Engineer: What surface of the target does the binder cover?

Analyst: A patch of helix faces, loops and short stretches of strand on a bacterial heavy metal transport/detoxification protein. An 82-residue minibinder meets it mainly with its sheet and second helix. Every structure and outcome here is a prediction, with no experiment behind it.

Engineer: The target sequence is MSSHSGVQVKLADVHLCCQGCVDAVNTALMSVDGVDSGCDREKGTVTFTANDATTARMALDALAAAGFYGKSDNTQLTMRAVGDLPEGKVNSLKVSGIHNCCAPCCEAIKGAIATVDGVSGDTAKPRATTFEVTGNFSAAALIKAFNAAGFSARVE

The starting binder, our first parent, is NGNEEEEKKLAEEARRRIREFIRENFPEYADRISLEVEVEEGTIFVEIYFEGERVAPIMLEDFRELLDLIYRFLRNFIRKLQ

Co-folded model of the target and the binder:
Amino acid sequence: MSSHSGVQVKLADVHLCCQGCVDAVNTALMSVDGVDSGCDREKGTVTFTANDATTARMALDALAAAGFYGKSDNTQLTMRAVGDLPEGKVNSLKVSGIHNCCAPCCEAIKGAIATVDGVSGDTAKPRATTFEVTGNFSAAALIKAFNAAGFSARVE
Amino acid sequence: NGNEEEEKKLAEEARRRIREFIRENFPEYADRISLEVEVEEGTIFVEIYFEGERVAPIMLEDFRELLDLIYRFLRNFIRKLQ
Repeated sequence: MSSHSGVQVKLADVHLCCQGCVDAVNTALMSVDGVDSGCDREKGTVTFTANDATTARMALDALAAAGFYGKSDNTQLTMRAVGDLPEGKVNSLKVSGIHNCCAPCCEAIKGAIATVDGVSGDTAKPRATTFEVTGNFSAAALIKAFNAAGFSARVE
Repeated sequence: NGNEEEEKKLAEEARRRIREFIRENFPEYADRISLEVEVEEGTIFVEIYFEGERVAPIMLEDFRELLDLIYRFLRNFIRKLQ
């Protein structure tokens, strides 16, 4: 019964600014058994077919662990948060696990941070997957901003 | 600066450890796989080459997670060669 159906997921608004991003997405998805995928760099989409829903979940989690986020066309198979978020406003957060392979990635990350009310600064720089954000801001708002820009990250 | 020297030493050690891991887990393919490894601000960057062509960029902070990802990637990459 399940052997006759694959699960297809299309993720939109994934950060794919360069070949390095595309290669990192492909690497993450290659690490999951039973997944075939493709990226459209210009449209910012990642499409994959998985053997079943469990495998599709593993593919989504592998992408999130690699620091990518995309809006799923399947409401039952969406990207989920990596790690816990502190409640309320904070003055400092350590961001980690975000995809930041090049200057355009870093520019997009800083752009996302700039949309968050109450942020006063960040230490992000190209090739840094860990950095700090400071000010008086909501951690949830920061993660939402990262996700809207096509990034997944954890905070602490 | 001492930080750059320490990062170079960490990268050399990481490269050696990853090389040994690949030799142990994929002995038939190890001579066809090469690596470039850098460490910068606590992030480990690995470029995996197969017969001279880059097949995977990886960047992670945690070395154990890095080895696990390399294992799963190479296992599946090698299966598709066959």

Each mutant is compared with the parent, the best design so far. What does N76→F do in the binder's second helix?

Analyst: Computed binding goes down sharply. N76 hydrogen-bonds to the backbone of target M30 and lies against M30 and D33. The mutant has no reliable placement, but phenylalanine cannot make that bond and probably fits poorly beside a charged aspartate.

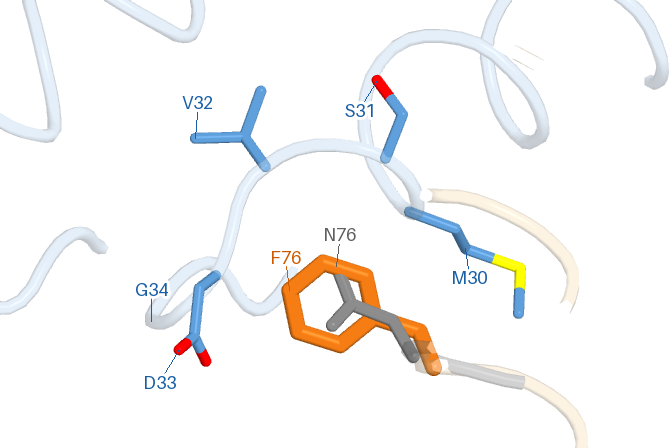
Binder swap N76→F near target M30 and D33, with the old side chain gray, the new one orange and target residues blue. Only one of the repeated predictions is pictured each time, with dashes for its possible hydrogen bonds; some don't hold up in repeat predictions, and the text doesn't count them.

Engineer: And E61→P, in the loop after the binder's third strand?

Analyst: It scores below the parent. E61 hydrogen-bonds to target T129 and T130, while proline keeps no lasting contact. Losing those bonds is the likely cost, and proline may also constrain the loop.

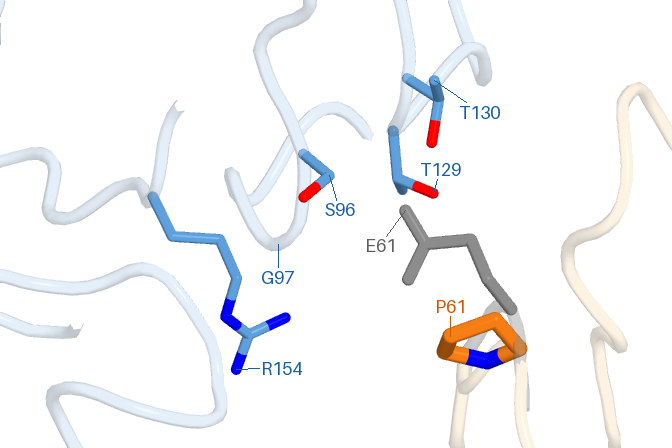
Binder swap E61→P beside target T129 and T130.

Engineer: What about L60→K/K80→E?

Analyst: Computed binding goes up, and this becomes the parent. On the third strand, L60 has no stable contact, whereas K60 hydrogen-bonds to the backbone of target A65. On the second helix, E80 gives up K80's packing against target M30 and its salt bridge to D36. The new bond may outweigh those losses, but the swaps come together, so neither can take the credit.

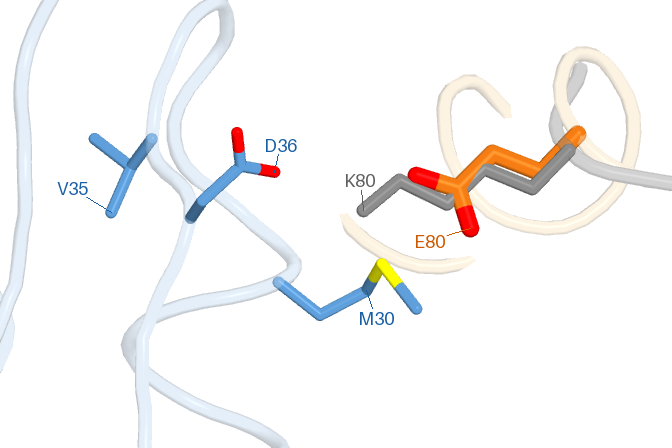
Binder swap K80→E near target M30 and D36.

Engineer: How does E38→R fare on the first strand?

Analyst: It scores far below the parent, with no dependable binding position. Binder E38 forms a salt bridge with target R127. Reversing the charge presumably turns that attraction into repulsion.

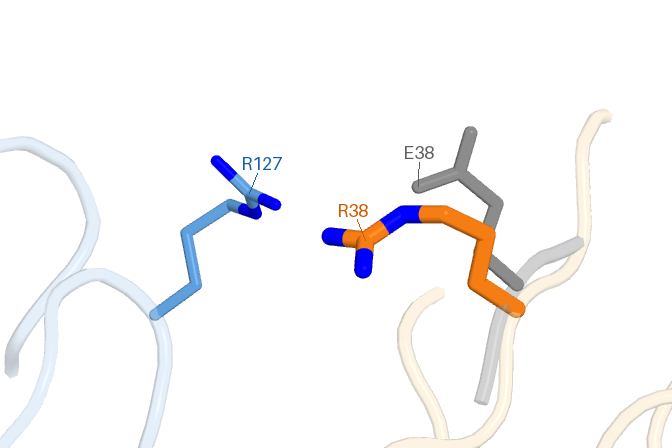
Binder swap E38→R with target R127.

Engineer: What happens with I58→L on the third strand?

Analyst: Computed binding falls steeply. Both side chains rest against target T27, though the binder's neighboring M59 loses contact with target C101. The contacts hardly explain so large a drop. Isoleucine branches close to the backbone, which suits strands, so its shape may help hold this segment in place.

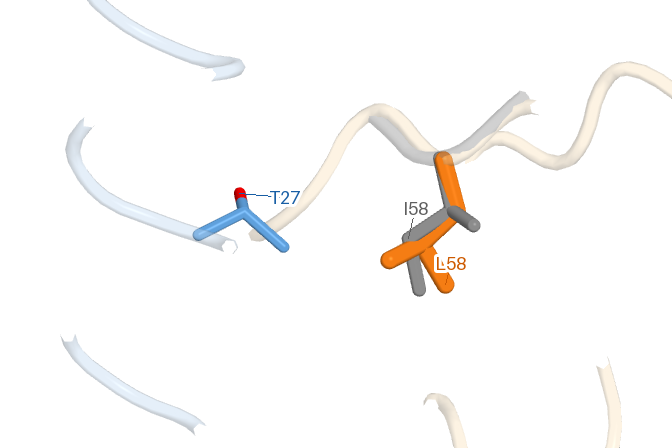
Binder swap I58→L beside target T27.

Engineer: And R54→H/R72→E?

Analyst: That mutant lands far below the parent, and its docking is uncertain. R54, on the third strand, forms a salt bridge with target D23. R72, on the second helix, packs against target S31 and hydrogen-bonds to its side chain and backbone. Histidine is shorter and mostly neutral, and glutamate cannot donate those bonds, so either swap could be responsible.

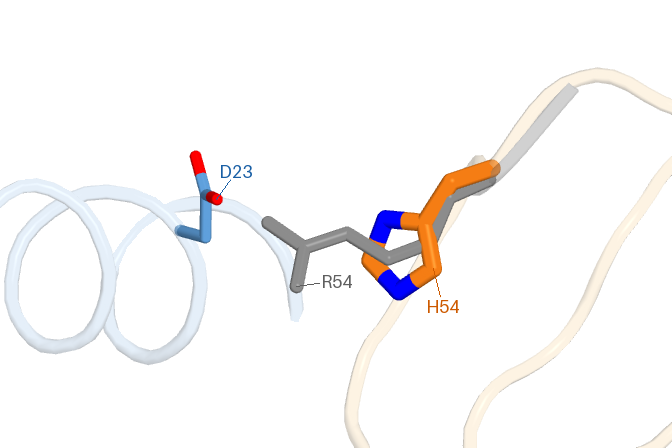
Binder swap R54→H near target D23, overlaid on the parent's pose.

Engineer: What does E61→I give?

Analyst: A large drop in computed binding. In this parent, E61 touches target S96, hydrogen-bonds to T129, T130 and the G97 backbone, and forms a salt bridge with R154. Isoleucine only grazes the site. As with proline, a nonpolar side chain seems unable to satisfy these polar partners.

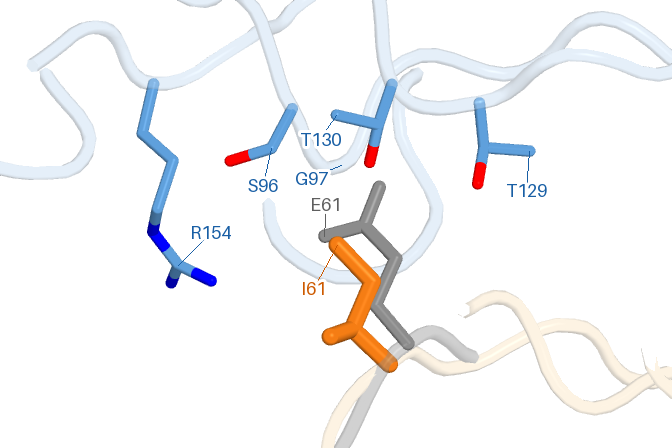
Binder swap E61→I among target S96, G97, T129, T130 and R154.

Engineer: How about T43→W on the second strand?

Analyst: It scores well below the parent and finds no convincing pose. Binder T43 sits against target T129 and hydrogen-bonds to it. Tryptophan lacks the hydroxyl, and its bulk may disturb that close fit.

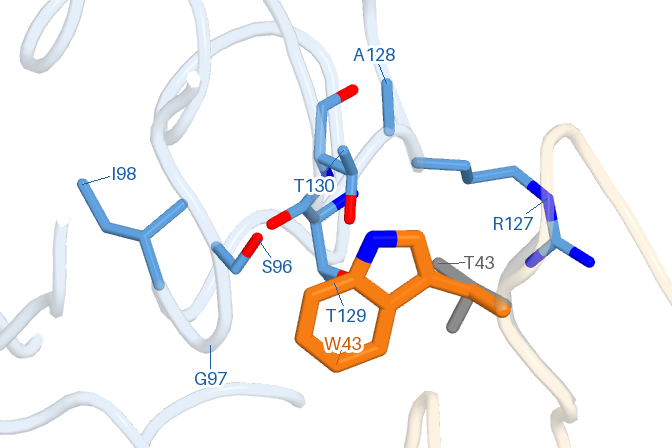
Binder swap T43→W near target T129 and its neighbors, overlaid on the parent's pose.

Engineer: And E61→K?

Analyst: Computed binding goes down heavily, and the binder's position is unresolved. Lysine would bring a positive charge toward target R154 and cannot accept glutamate's hydrogen bonds. With proline and isoleucine also scoring lower, the acidic group looks important here.

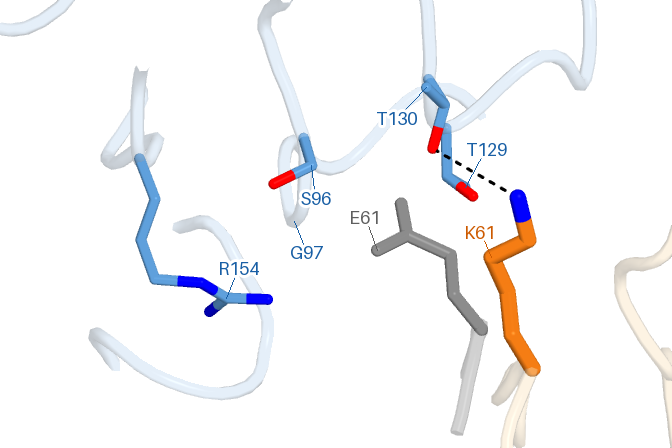
Binder swap E61→K near target G97, T129, T130 and R154.

Engineer: Where does I58→H come out?

Analyst: Far below the parent, without a trustworthy pose. A polar ring replaces the isoleucine that lies against target T27. Since leucine also scores poorly, I infer that this position depends on shape as well as hydrophobicity.

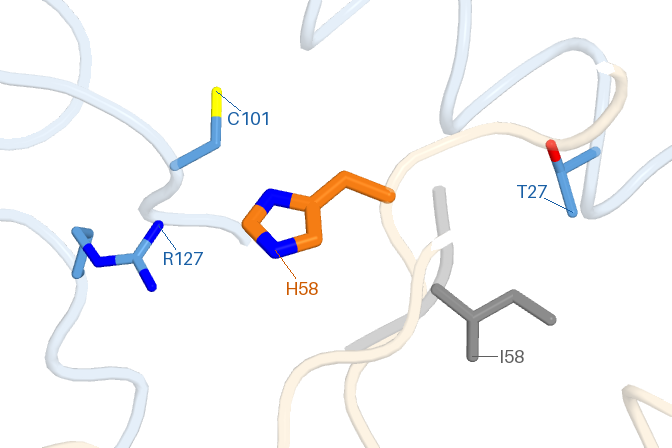
Binder swap I58→H with target T27, C101 and R127, overlaid on the parent's pose.

Engineer: What about M59→L, next along the strand?

Analyst: It scores above the parent and replaces it. Methionine packs against target H99, C101 and T129, and leucine retains C101 and T129. Binder T43 gains a hydrogen bond to the T129 backbone, while binder E61 loses its bond to T130 and binder R75 its salt bridge to target D33. That mixed exchange does not clearly explain the gain, though the less flexible leucine may seat the strand better.

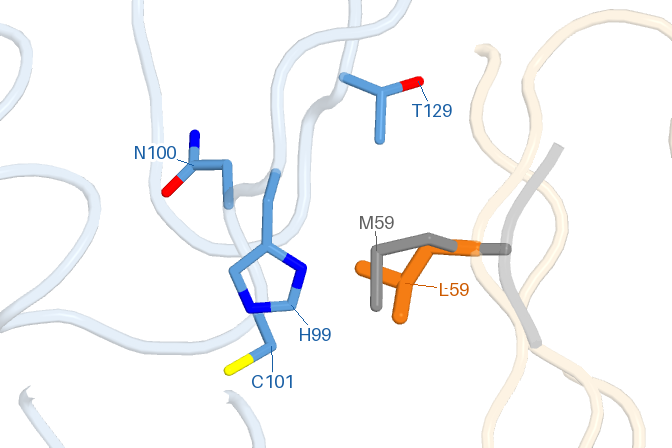
Binder swap M59→L near target H99, C101 and T129.

Engineer: How does V55→L/F73→Q do?

Analyst: Computed binding drops a long way, and no pose is reliable. V55, on the third strand, only brushes target T27, while F73, on the second helix, lies against T27 and M30. Putting a polar glutamine on that hydrophobic patch is a plausible cause, but the larger leucine could contribute too.

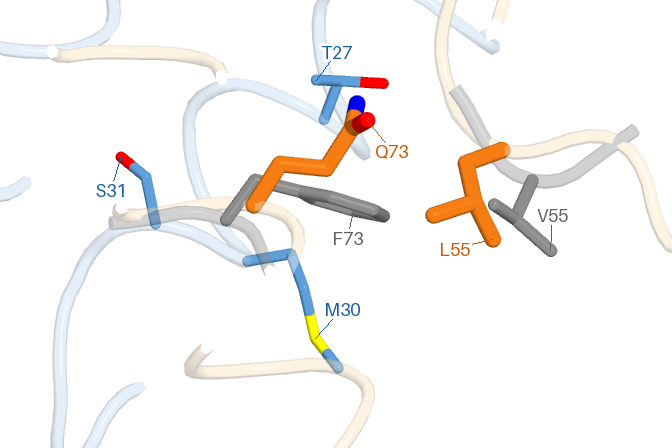
Binder swaps V55→L/F73→Q near target T27, M30 and S31, overlaid on the parent's pose.

Engineer: And P57→F on the third strand?

Analyst: Computed binding goes up substantially, making this the parent. Proline packs only against target D23. Phenylalanine reaches G20, D23 and C101, and its backbone hydrogen-bonds to T27. Binder L59 now touches target H99, and binder E61 packs against T129 and regains its bond to T130. The ring probably fills space over the tiny glycine, while removing proline frees a backbone NH for bonding.

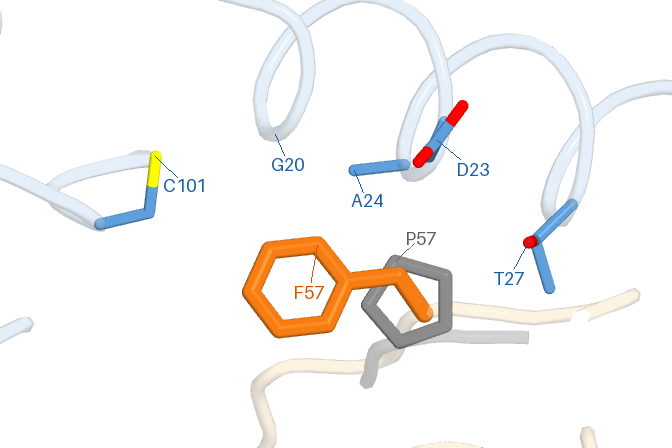
Binder swap P57→F among target G20, D23, T27 and C101.

Engineer: What does T43→W do in this parent?

Analyst: It again scores far below, though now it has a pose. Tryptophan contacts target S96, G97 and T129 and hydrogen-bonds to T129 and T130, but threonine's bond to the T129 backbone is gone. Binder F57 gains target A24, yet binder E40 loses its salt bridge to R127, E41 its contact with A128, and L59 its contact with H99. The large ring seems to win local contacts by unsettling the surrounding interface.

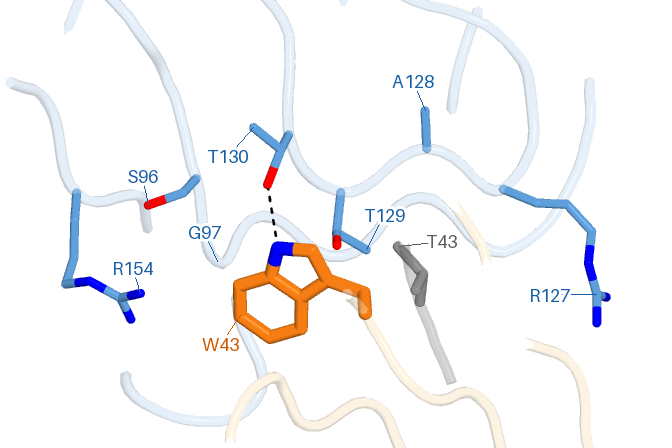
Binder swap T43→W near target S96, G97, T129 and T130.

Engineer: What about L59→Y?

Analyst: Computed binding goes down. Tyrosine leaves target C101 and T129 to pack against A24, A66 and H99, hydrogen-bonding to H99 and the A66 backbone. Binder T43 loses its bond to the T129 backbone, and binder E61 loses its G97 bond and T129 packing. Methionine and leucine both reach C101 and T129, so a nonaromatic side chain appears to fit better.

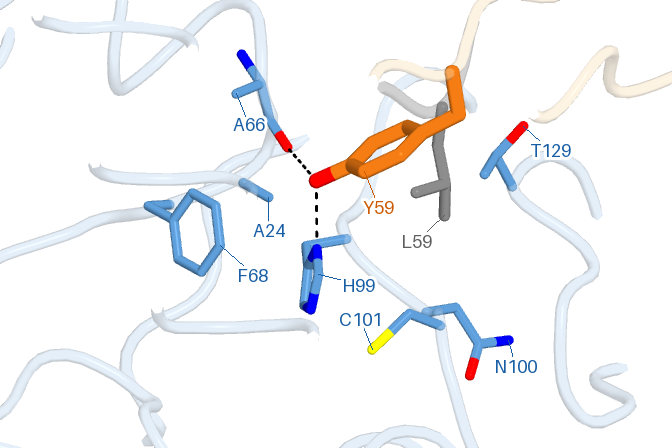
Binder swap L59→Y with target A24, A66, H99, C101 and T129.

Engineer: And R72→F on the second helix?

Analyst: It scores about level with the parent, so R72 stays. Phenylalanine still packs against target S31 but makes none of arginine's hydrogen bonds. Those bonds seem dispensable when packing remains. This casts some suspicion on R54→H in the earlier pair, although glutamate at binder position 72 could be harmful in its own way.

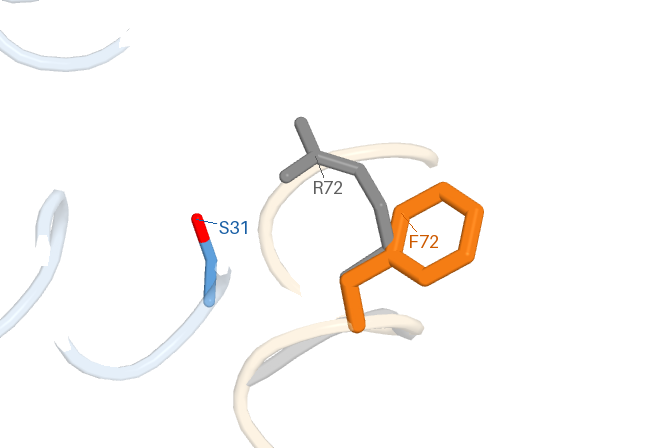
Binder swap R72→F beside target S31.

Engineer: How does K60→W compare?

Analyst: Computed binding is essentially unchanged, and K60 stays. Lysine's hydrogen bond to the backbone of target A65 gives way to tryptophan packing against A65 and A66. The two kinds of contact appear to be worth about the same.

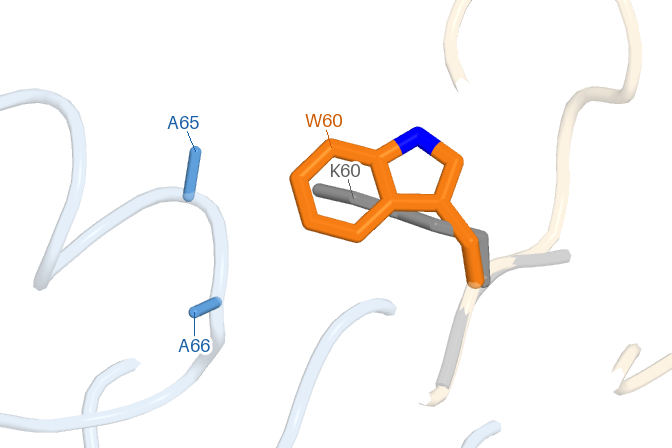
Binder swap K60→W near target A65 and A66.

Engineer: Which design is best overall?

Analyst: The one carrying P57→F/M59→L/L60→K/K80→E. Its computed binding is far above that of the starting binder, and its interface is predicted with confidence.

Its sequence is NGNEEEEKKLAEEARRRIREFIRENFPEYADRISLEVEVEEGTIFVEIYFEGERVAFILKEDFRELLDLIYRFLRNFIRELQ

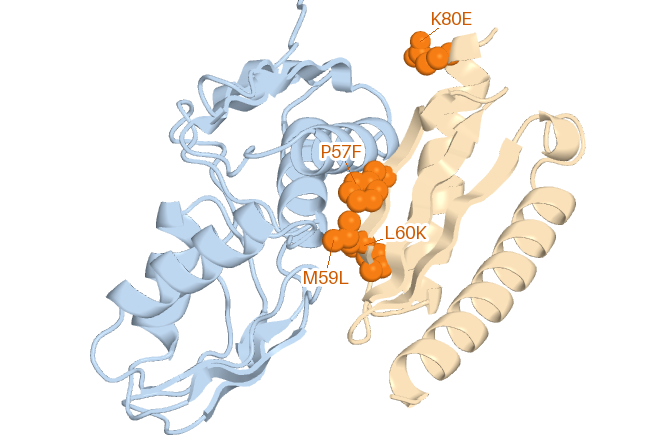
The whole final complex, with the target pale blue, the binder pale orange and side chains that differ from the start as orange spheres.

Engineer: So what does this target want from a binder?

Analyst: The predictions favor a closely fitted, hydrophobic third strand: aromatic F57 over target G20, D23 and C101, isoleucine at 58 against T27, and leucine at 59 against H99, C101 and T129. Around it, they favor acidic binder residues at 38 and 61, facing target R127 and R154, a small hydroxyl-bearing side chain at 43 against T129, and asparagine at 76 bonding to the M30 backbone.

Binder R54 opposite target D23 and binder F73 on T27 and M30 look worth keeping, though each changes only as part of a pair. Binder positions 60 and 72 accept either a long basic or an aromatic side chain.

The predictions argue against reversing the charge at 38 or 61, making 61 nonpolar, putting bulky rings at 43, 59 or 76, and keeping proline at 57. At 58, even a swap as mild as isoleucine to leucine is costly.